The target was a WYL domain-containing protein from Paenibacillaceae, possibly a single domain of it.

Target sequence: MQKYIGKDVQLIYVDRKGNVSIRNVRVLVTGDQRFLAYCYEAKAVRTFNRSGVVDIELVSSKPLHGSALSSYSNSV

Starting nanobody (VHH) binder, numbered sequentially along the chain: QVQLVETGGGLVQPGGSLRLSCTASGFIDGINSSTWYRQAPGKQRELVAVIRITDGLTNYTDSVRGRFTISRDNTKNMVYLQMNSLKPEDTAVYYCNVFLKSSWGQGTQVTVSS

This is the structural model for those sequences.
């Protein structure tokens, strides 16, 4: 997790209710069990459980097919 | 960048089954998970299932939990979606993806006719 601090990432995330979703965040602070990140969908800083992260990848490209989740990147 | 090809779609009756396959072409390094998405006409593309390659952990959306199974064949480097107890609301174009490491393919059409 520390290698993502200050970077925009996309998460495959499972919440406490067991719902899986995609989250676009900028990682701010990491701890042992949780991390703080700016959530672009919520336009707010949120706390995430590290155990809820199924996968995490750096956001490096703009959407090719008009995905609503990645329109936030404000690409050229 | 990886190209993915989805196969196995078709027309099926409610309650029927289909098995979708995902084949990768091109070079992939550092794959952590594979995903299936679907898009019904007039709706946004939605996540359906994920498998984490490192430990085989699977997760599903509520609408398909208990009916769909994502799996991977290590010997063929393929990812599958077994769809059982299909319903008309499962009608969509299904896409596989290697989370943020591939472009979208053409998908495979699944039609569940009443």
């Amino acid at each position: 997790m520390q290698k993502y601090i200050g970077k925009d990432v996309q998460l495959i995330y499972v919440d406490r209710k067991g719902n899986v979703s995609i989250r676009n965040v900028r990682v701010l602070v990491t701890g042992d069990q949780r991390f703080l990140a700016y959530c672009y969908e919520a336009k707010a800083v949120r706390t995430f459980n590290r155990s809820g992260v199924v996968d995490i990848e750096l956001v490096s490209s703009k959407p090719l097919h008009g995905s609503a989740l990645s329109s936030y990147s404000n690409s050229v | 960048q990886v190209q993915l090809v989805e196969t196995g779609g078709g027309l099926v009756q409610p309650g029927g089954s289909l098995r979708l396959s995902c084949t990768a072409s091109g070079f992939i390094d550092g794959i952590n998970s594979s995903t299936w998405y679907r898009q019904a006409p007039g709706k946004q593309r939605e996540l359906v299932a994920v498998i984490r390659i490192t430990d085989g952990l699977t997760n599903y959306t509520d609408s398909v939990r208990g009916r769909f199974t994502i799996s991977r064949d290590n010997t063929k480097n393929m990812v599958y979606l077994q769809m059982n107890s299909l319903k008309p609301e499962d009608t969509a174009v299904y896409y596989c993806n290697v989370f943020l490491k591939s472009s979208w393919g053409q998908g495979t059409q699944v039609t569940v006719s009443s």

Every structure and change in binding described here came from a computational model judging predicted interfaces, and none was measured.

## Step 1: Position 32

With Asn32→Lys in the binder's CDR1, predicted binding roughly matched that of the reference, the best design so far and at this point the starting nanobody. The mutation replaced a neutral amide with a longer, positively charged side chain. Neither version could be placed on the target with confidence, so there were no contacts to compare, and the mutation was not kept.

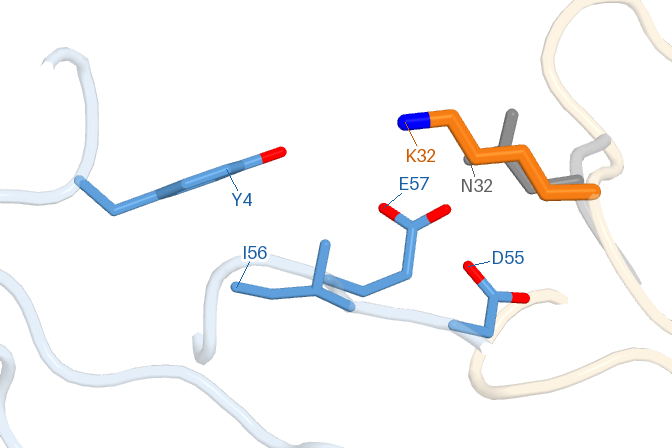
Asn32→Lys with target Tyr4, Asp55, Ile56 and Glu57, showing the old side chain in gray, the new one in orange and target residues in blue. Only one of the repeated predictions is pictured each time, with dashes for its possible hydrogen bonds; the text goes by what most predictions agree on, which may be fewer bonds.

## Step 2: Positions 35, 50 and 99

Thr35→Ile in CDR1, Val50→Gly in CDR2 and Phe99→Tyr in CDR3 together made the binder a weaker predicted partner than the reference. They exchanged a small polar side chain for a hydrophobic one, removed a branched side chain and added a hydroxyl to an aromatic ring. The binding mode remained uncertain, so contacts could not explain the decline. The set was dropped.

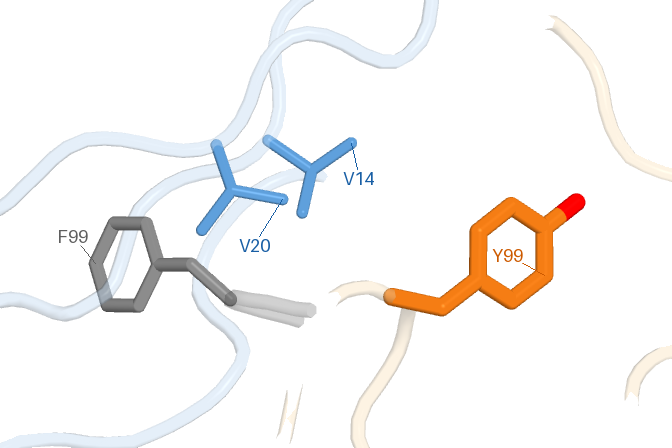
Phe99→Tyr with target Val14 and Val20, the old binder laid onto the new pose.

## Step 3: Positions 33, 52 and 99

When Ser33→Tyr in CDR1, Arg52→Ser in CDR2 and Phe99→Tyr were introduced, the modelled complex was weaker. CDR1 gained bulk while CDR2 lost a long, positive side chain, and again no dependable pose emerged. Tyr99 had now appeared in two rejected variants, but its own effect could not be separated from that of its companions.

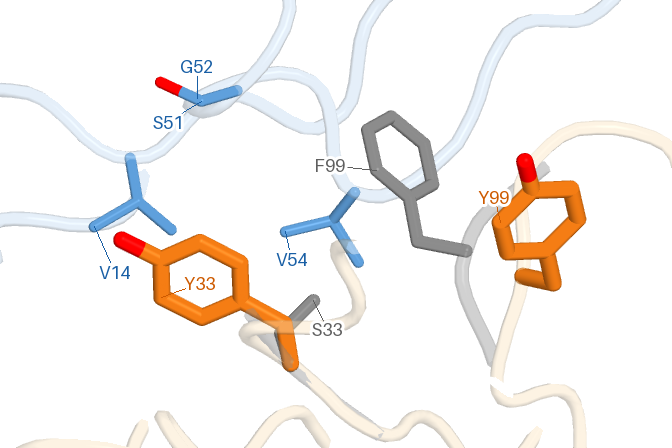
Phe99→Tyr and Ser33→Tyr with target Val14, Ser51, Gly52 and Val54, the old binder laid onto the new pose.

## Step 4: Positions 33, 99 and 100

The predicted outcome of Ser33→Thr, Phe99→Asp and Leu100→Glu was a less stable complex. The first mutation added only a methyl group, whereas the others turned neighbouring hydrophobic CDR3 residues into acids, which are costly to bury. Without a reliable pose, that remained just one possible explanation. None of the three was retained.

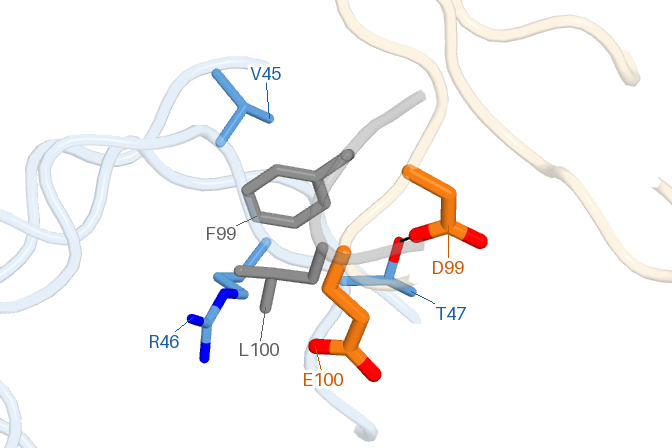
Phe99→Asp and Leu100→Glu with target Val45, Arg46 and Thr47, the old binder laid onto the new pose.

## Step 5: Positions 52, 59 and 101

For Arg52→Asp and Asn59→Gln in CDR2, with Lys101→Arg in CDR3, computed affinity declined from the reference. The first reversed a charge, and the other two largely preserved their chemistry while changing reach. The model still found no convincing placement that could reveal a cause, and the starting nanobody remained the reference.

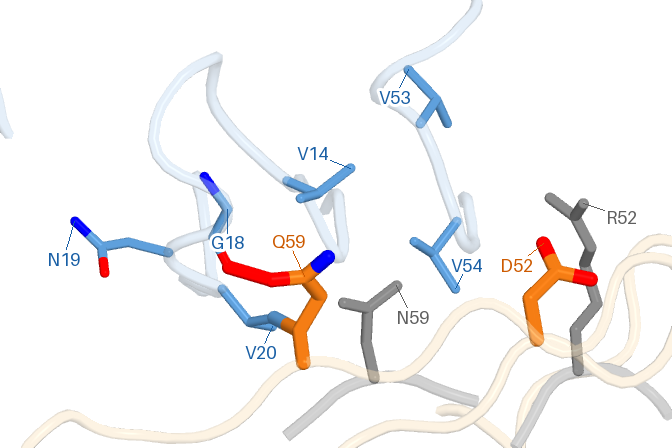
Asn59→Gln and Arg52→Asp with target Val14, Gly18, Asn19, Val20, Val53 and Val54.

## Step 6: Positions 33, 57 and 100

Ser33→Thr, Leu57→Thr in CDR2 and Leu100→Gly, compared with the reference, were predicted to enhance affinity. All three were carried forward, and for the first time the binder took up a confident pose.

Binder Thr33 lay against target Ile12 and Asp55 and formed a hydrogen bond with Asp55. Threonine suited this mixed surface, offering a hydroxyl for the acid and a methyl group for nonpolar packing. Binder Thr57 had no consistent contact, and Gly100 only grazed target Glu57. Although Thr33 was the most engaged of the three, it could not take sole credit, and it had also been present in the weaker variant of step 4.

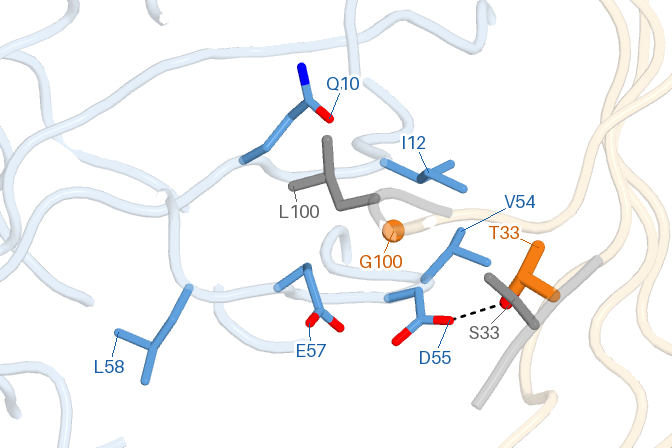
Ser33→Thr and Leu100→Gly with target Gln10, Ile12, Val54, Asp55, Glu57 and Leu58.

## Step 7: Position 52

With Arg52→Pro in place, the binder fell far below the new reference in predicted binding. Binder Arg52 had rested against target Val54 and hydrogen-bonded to its backbone. With proline, the pose was no longer trustworthy. Proline has neither arginine's reach nor its hydrogen-bond donors, and its ring restricts the backbone, so either lost contact or a distorted CDR2 could have been responsible. Arg52 stayed.

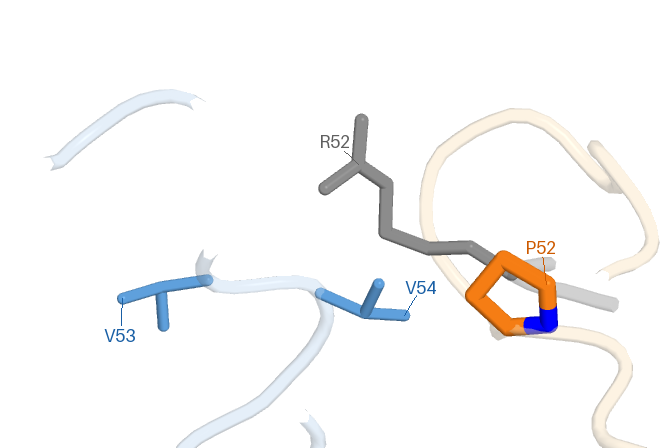
Arg52→Pro with target Val53 and Val54.

## Step 8: Position 32

Asn32→Asp left the binder far less potent than the reference in the prediction, and was rejected. Binder Asn32 had only brushed target Asp55, yet the mutation cost the design its confident pose. The two side chains are nearly the same size, which pointed to charge: a new carboxylate would probably repel Asp55, the very residue that accepted the hydrogen bond from binder Thr33. Even a marginal contact position could therefore matter greatly.

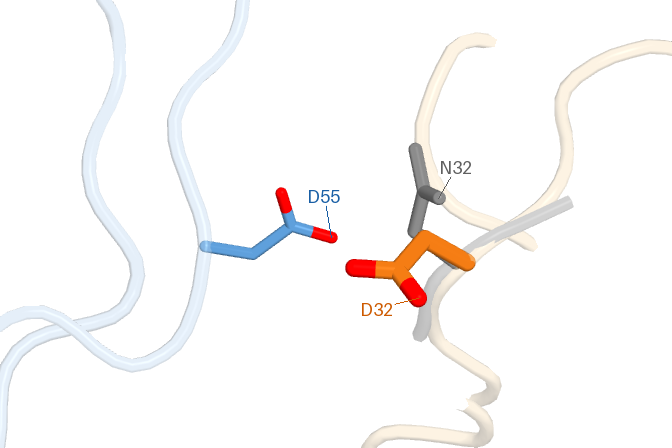
Asn32→Asp with target Asp55, the variant laid onto the earlier design's pose.

## Step 9: Positions 52, 59 and 101

When Arg52→Ile, Asn59→Tyr and Lys101→Pro were introduced, the predicted complex was much weaker and lost its defined pose. Isoleucine could not reproduce the hydrogen bond from binder Arg52 to the backbone of target Val54. Binder Asn59 had fitted against target Val14 and Val20, where a tyrosine ring may have been too large. Lys101 had made no lasting contact, although proline could have reshaped CDR3. Any of these might have contributed, and all were discarded.

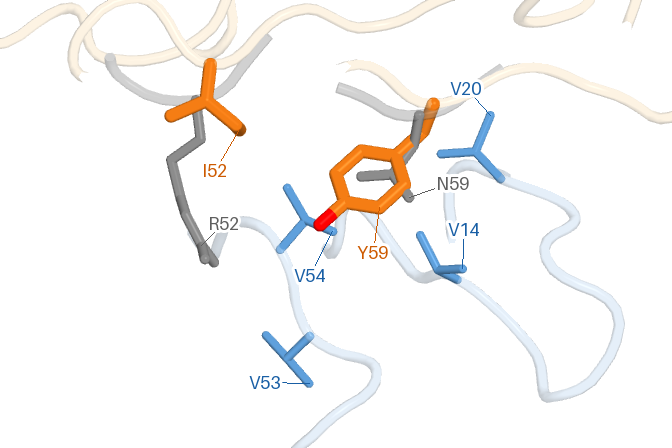
Asn59→Tyr and Arg52→Ile with target Val14, Val20, Val53 and Val54.

## Step 10: Position 101

The computed outcome of Lys101→Gln was a more stable complex, and this variant became the reference. The mutation removed a positive charge from CDR3, but neither side chain touched the target consistently. Elsewhere, binder framework residue Arg65 came to rest on target Gly18, while Arg52 stopped packing against target Val54 but kept its hydrogen bond to that residue's backbone. These shifts suggested a small adjustment of the pose, without establishing why the mutation helped.

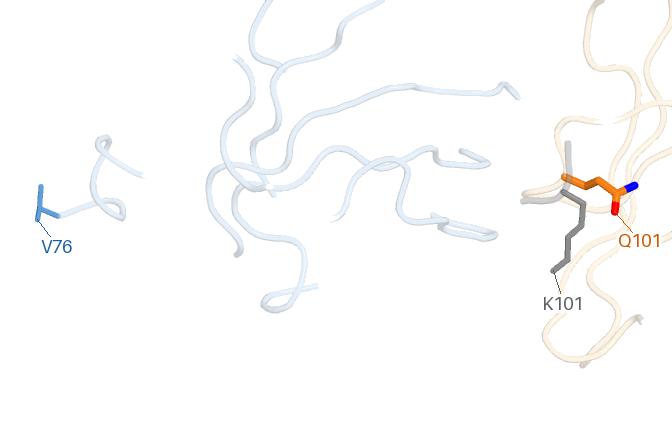
Lys101→Gln with target Val76.

## Step 11: Positions 33, 52 and 99

For Thr33→Gly, Arg52→Gly and Phe99→Gln, predicted affinity dropped steeply from the reference, and the binder could no longer be placed reliably. The glycines removed the side chains that had hydrogen-bonded to target Asp55 and the Val54 backbone.

Binder Phe99 had covered a broad patch formed by target Gln10, Leu11, Ile12, Ile22, Asp55, Ile56 and Glu57. A flat, nonpolar ring suited its leucine and isoleucines, and flexible, polar glutamine was probably a poor substitute. With several interface residues changed at once, the loss could not be apportioned. The reference stood.

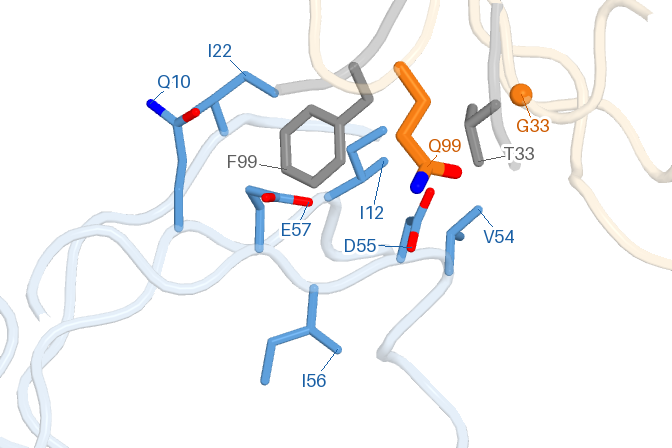
Phe99→Gln and Thr33→Gly with target Gln10, Ile12, Ile22, Val54, Asp55, Ile56 and Glu57, the variant laid onto the earlier design's pose.

## Step 12: Positions 29, 31 and 32

Asp29→Ser, Ile31→Arg and Asn32→Lys, all in CDR1, were predicted to raise affinity above the reference and were adopted together. Binder positions 29 and 31 had no persistent contact before or after, and Lys32 touched target Asp55 as lightly as asparagine had. Binder framework residue Thr61 gained packing against target Val20.

Each mutation shifted the loop's charge in the positive direction, which plausibly suited Asp55 and agreed with step 8. Lys32 could not be singled out, however: on its own it had made little difference in step 1, albeit in a binder without a settled pose.

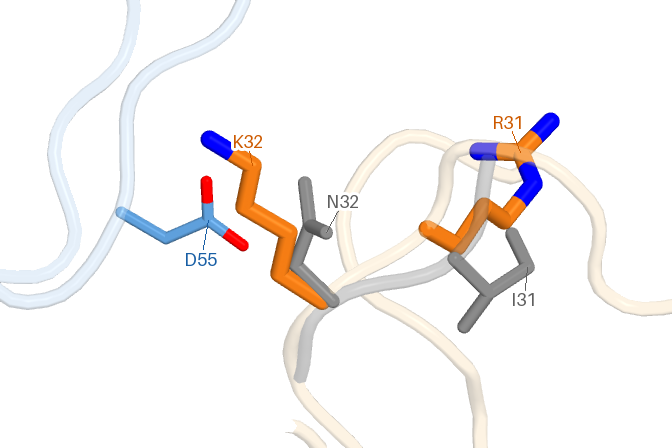
Asn32→Lys and Ile31→Arg with target Asp55, the old binder laid onto the new pose.

## Step 13: Positions 54, 57 and 58

With Thr54→Ile, Thr57→Val and Thr58→Ala in CDR2, the binder about equalled the reference in predicted binding. Each mutation replaced a hydroxyl-bearing side chain with a nonpolar one, but none of these positions engaged the target steadily in either design, so the new groups presumably had nothing to pack against. The contact between binder Arg65 and target Gly18 disappeared at no evident cost. The mutations were not kept.

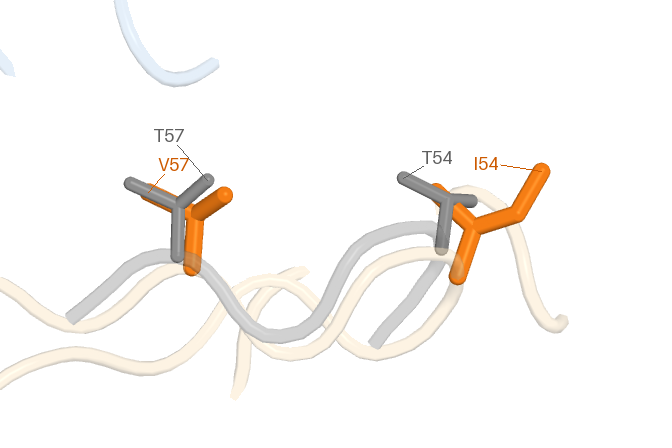
Thr54→Ile and Thr57→Val, with no target residue close enough to be drawn.

## Step 14: Positions 32, 33 and 99

Lys32→Arg, Thr33→Gln and Phe99→Met rendered the binder a far weaker predicted partner than the reference, with no credible pose. Arginine preserved the positive charge beside target Asp55. Glutamine could still form hydrogen bonds, but may have been too long for threonine's place against target Ile12 and Asp55. Methionine was hydrophobic but lacked the flat ring that had spanned the patch around target Ile12, Ile22 and Ile56. Shape therefore seemed to matter as well as polarity, though no single mutation could be blamed. The set was rejected.

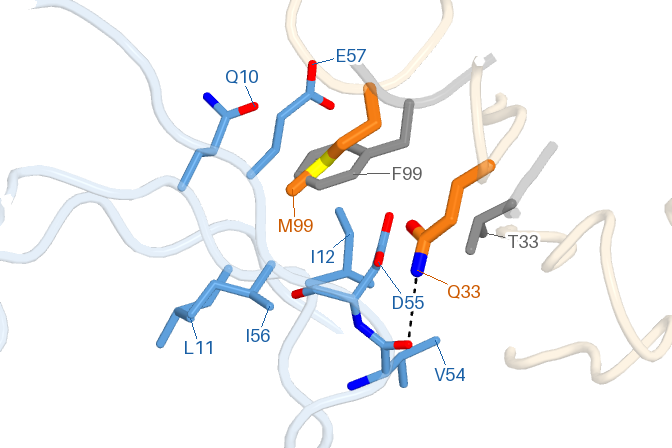
Phe99→Met and Thr33→Gln with target Gln10, Leu11, Ile12, Val54, Asp55, Ile56 and Glu57.

## Step 15: Position 58

When Thr58→Pro was introduced, the modelled complex was tighter, and the variant became the reference. Neither residue made a sustained contact with the target, so contacts did not account for the gain. Proline may have stiffened the end of CDR2 and steadied neighbouring binder Asn59 against target Val14 and Val20, but this was only an inference.

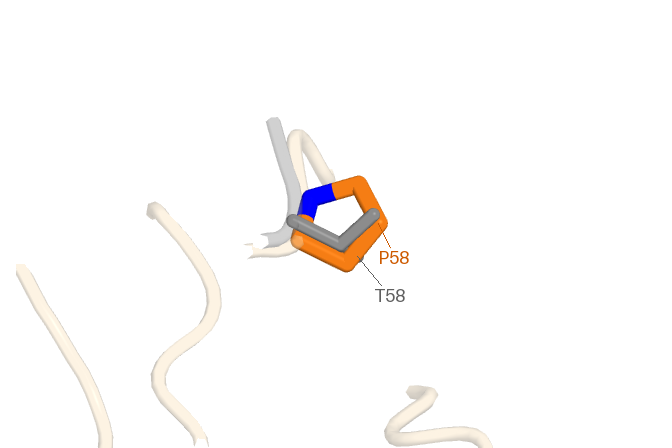
Thr58→Pro, with no target residue close enough to be drawn.

## Step 16: Position 33

The predicted outcome of Thr33→Val was a strongly destabilized complex, so Thr33 was retained. Valine has almost the same shape as threonine, with a methyl group in place of the hydroxyl. It still sat against target Ile12 and Asp55, but the hydrogen bond to Asp55 was gone. Binder Arg52 also lost its packing on target Val54, which it had regained by this stage. This single mutation gave the clearest evidence that the hydroxyl mattered, probably because valine covered the carboxylate without offering it a partner.

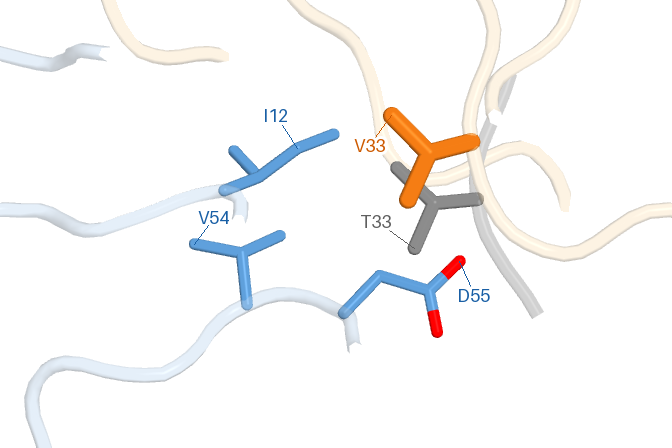
Thr33→Val with target Ile12, Val54 and Asp55.

## What the predictions favored

The best design was the reference from step 15, which had a confident interface and far better predicted binding than the start. It carried Asp29→Ser, Ile31→Arg, Asn32→Lys, Ser33→Thr, Leu57→Thr, Thr58→Pro, Leu100→Gly and Lys101→Gln.

Final sequence: QVQLVETGGGLVQPGGSLRLSCTASGFISGRKTSTWYRQAPGKQRELVAVIRITDGTPNYTDSVRGRFTISRDNTKNMVYLQMNSLKPEDTAVYYCNVFGQSSWGQGTQVTVSS

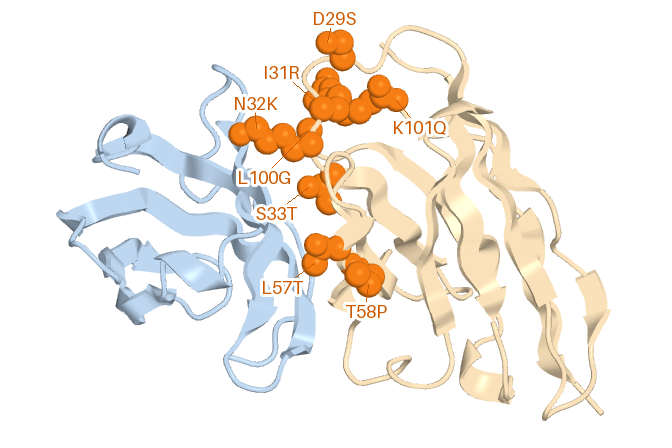
The whole final complex, with the target in pale blue, the binder in pale orange and side chains that differ from the start as orange spheres.

The predictions favored a binder that covered a largely hydrophobic face of the target's strands while satisfying its polar groups. Binder Phe99 supplied a broad aromatic contact around target Ile12, Ile22 and Ile56, and every variant that replaced it did worse, though always with other mutations present. Binder Leu47 added nonpolar packing on target Val20, Ser21 and Ile22, as did Val50 on Ile12 and Val20, while compact Asn59 lay against Val14 and Val20.

The binder's framework also held the target's Gly18 to Val20 segment. Tyr60 formed a backbone-to-backbone hydrogen bond with Val20, Thr61 packed on Val20, Asp62 hydrogen-bonded to Asn19, and Arg65 bonded to the backbone of Gly18. These framework positions were never varied.

Around target Asp55 and Val54, the predictions preferred a small, hydroxyl-bearing threonine at binder position 33, a neutral or positive residue at 32 and a long arginine at 52. Away from steady contact, they favored Pro58 and Gln101 for reasons that remained unclear. The clearest things to avoid were an acid at 32, loss of the hydroxyl at 33 and proline at 52, each of which alone caused a large fall in predicted binding.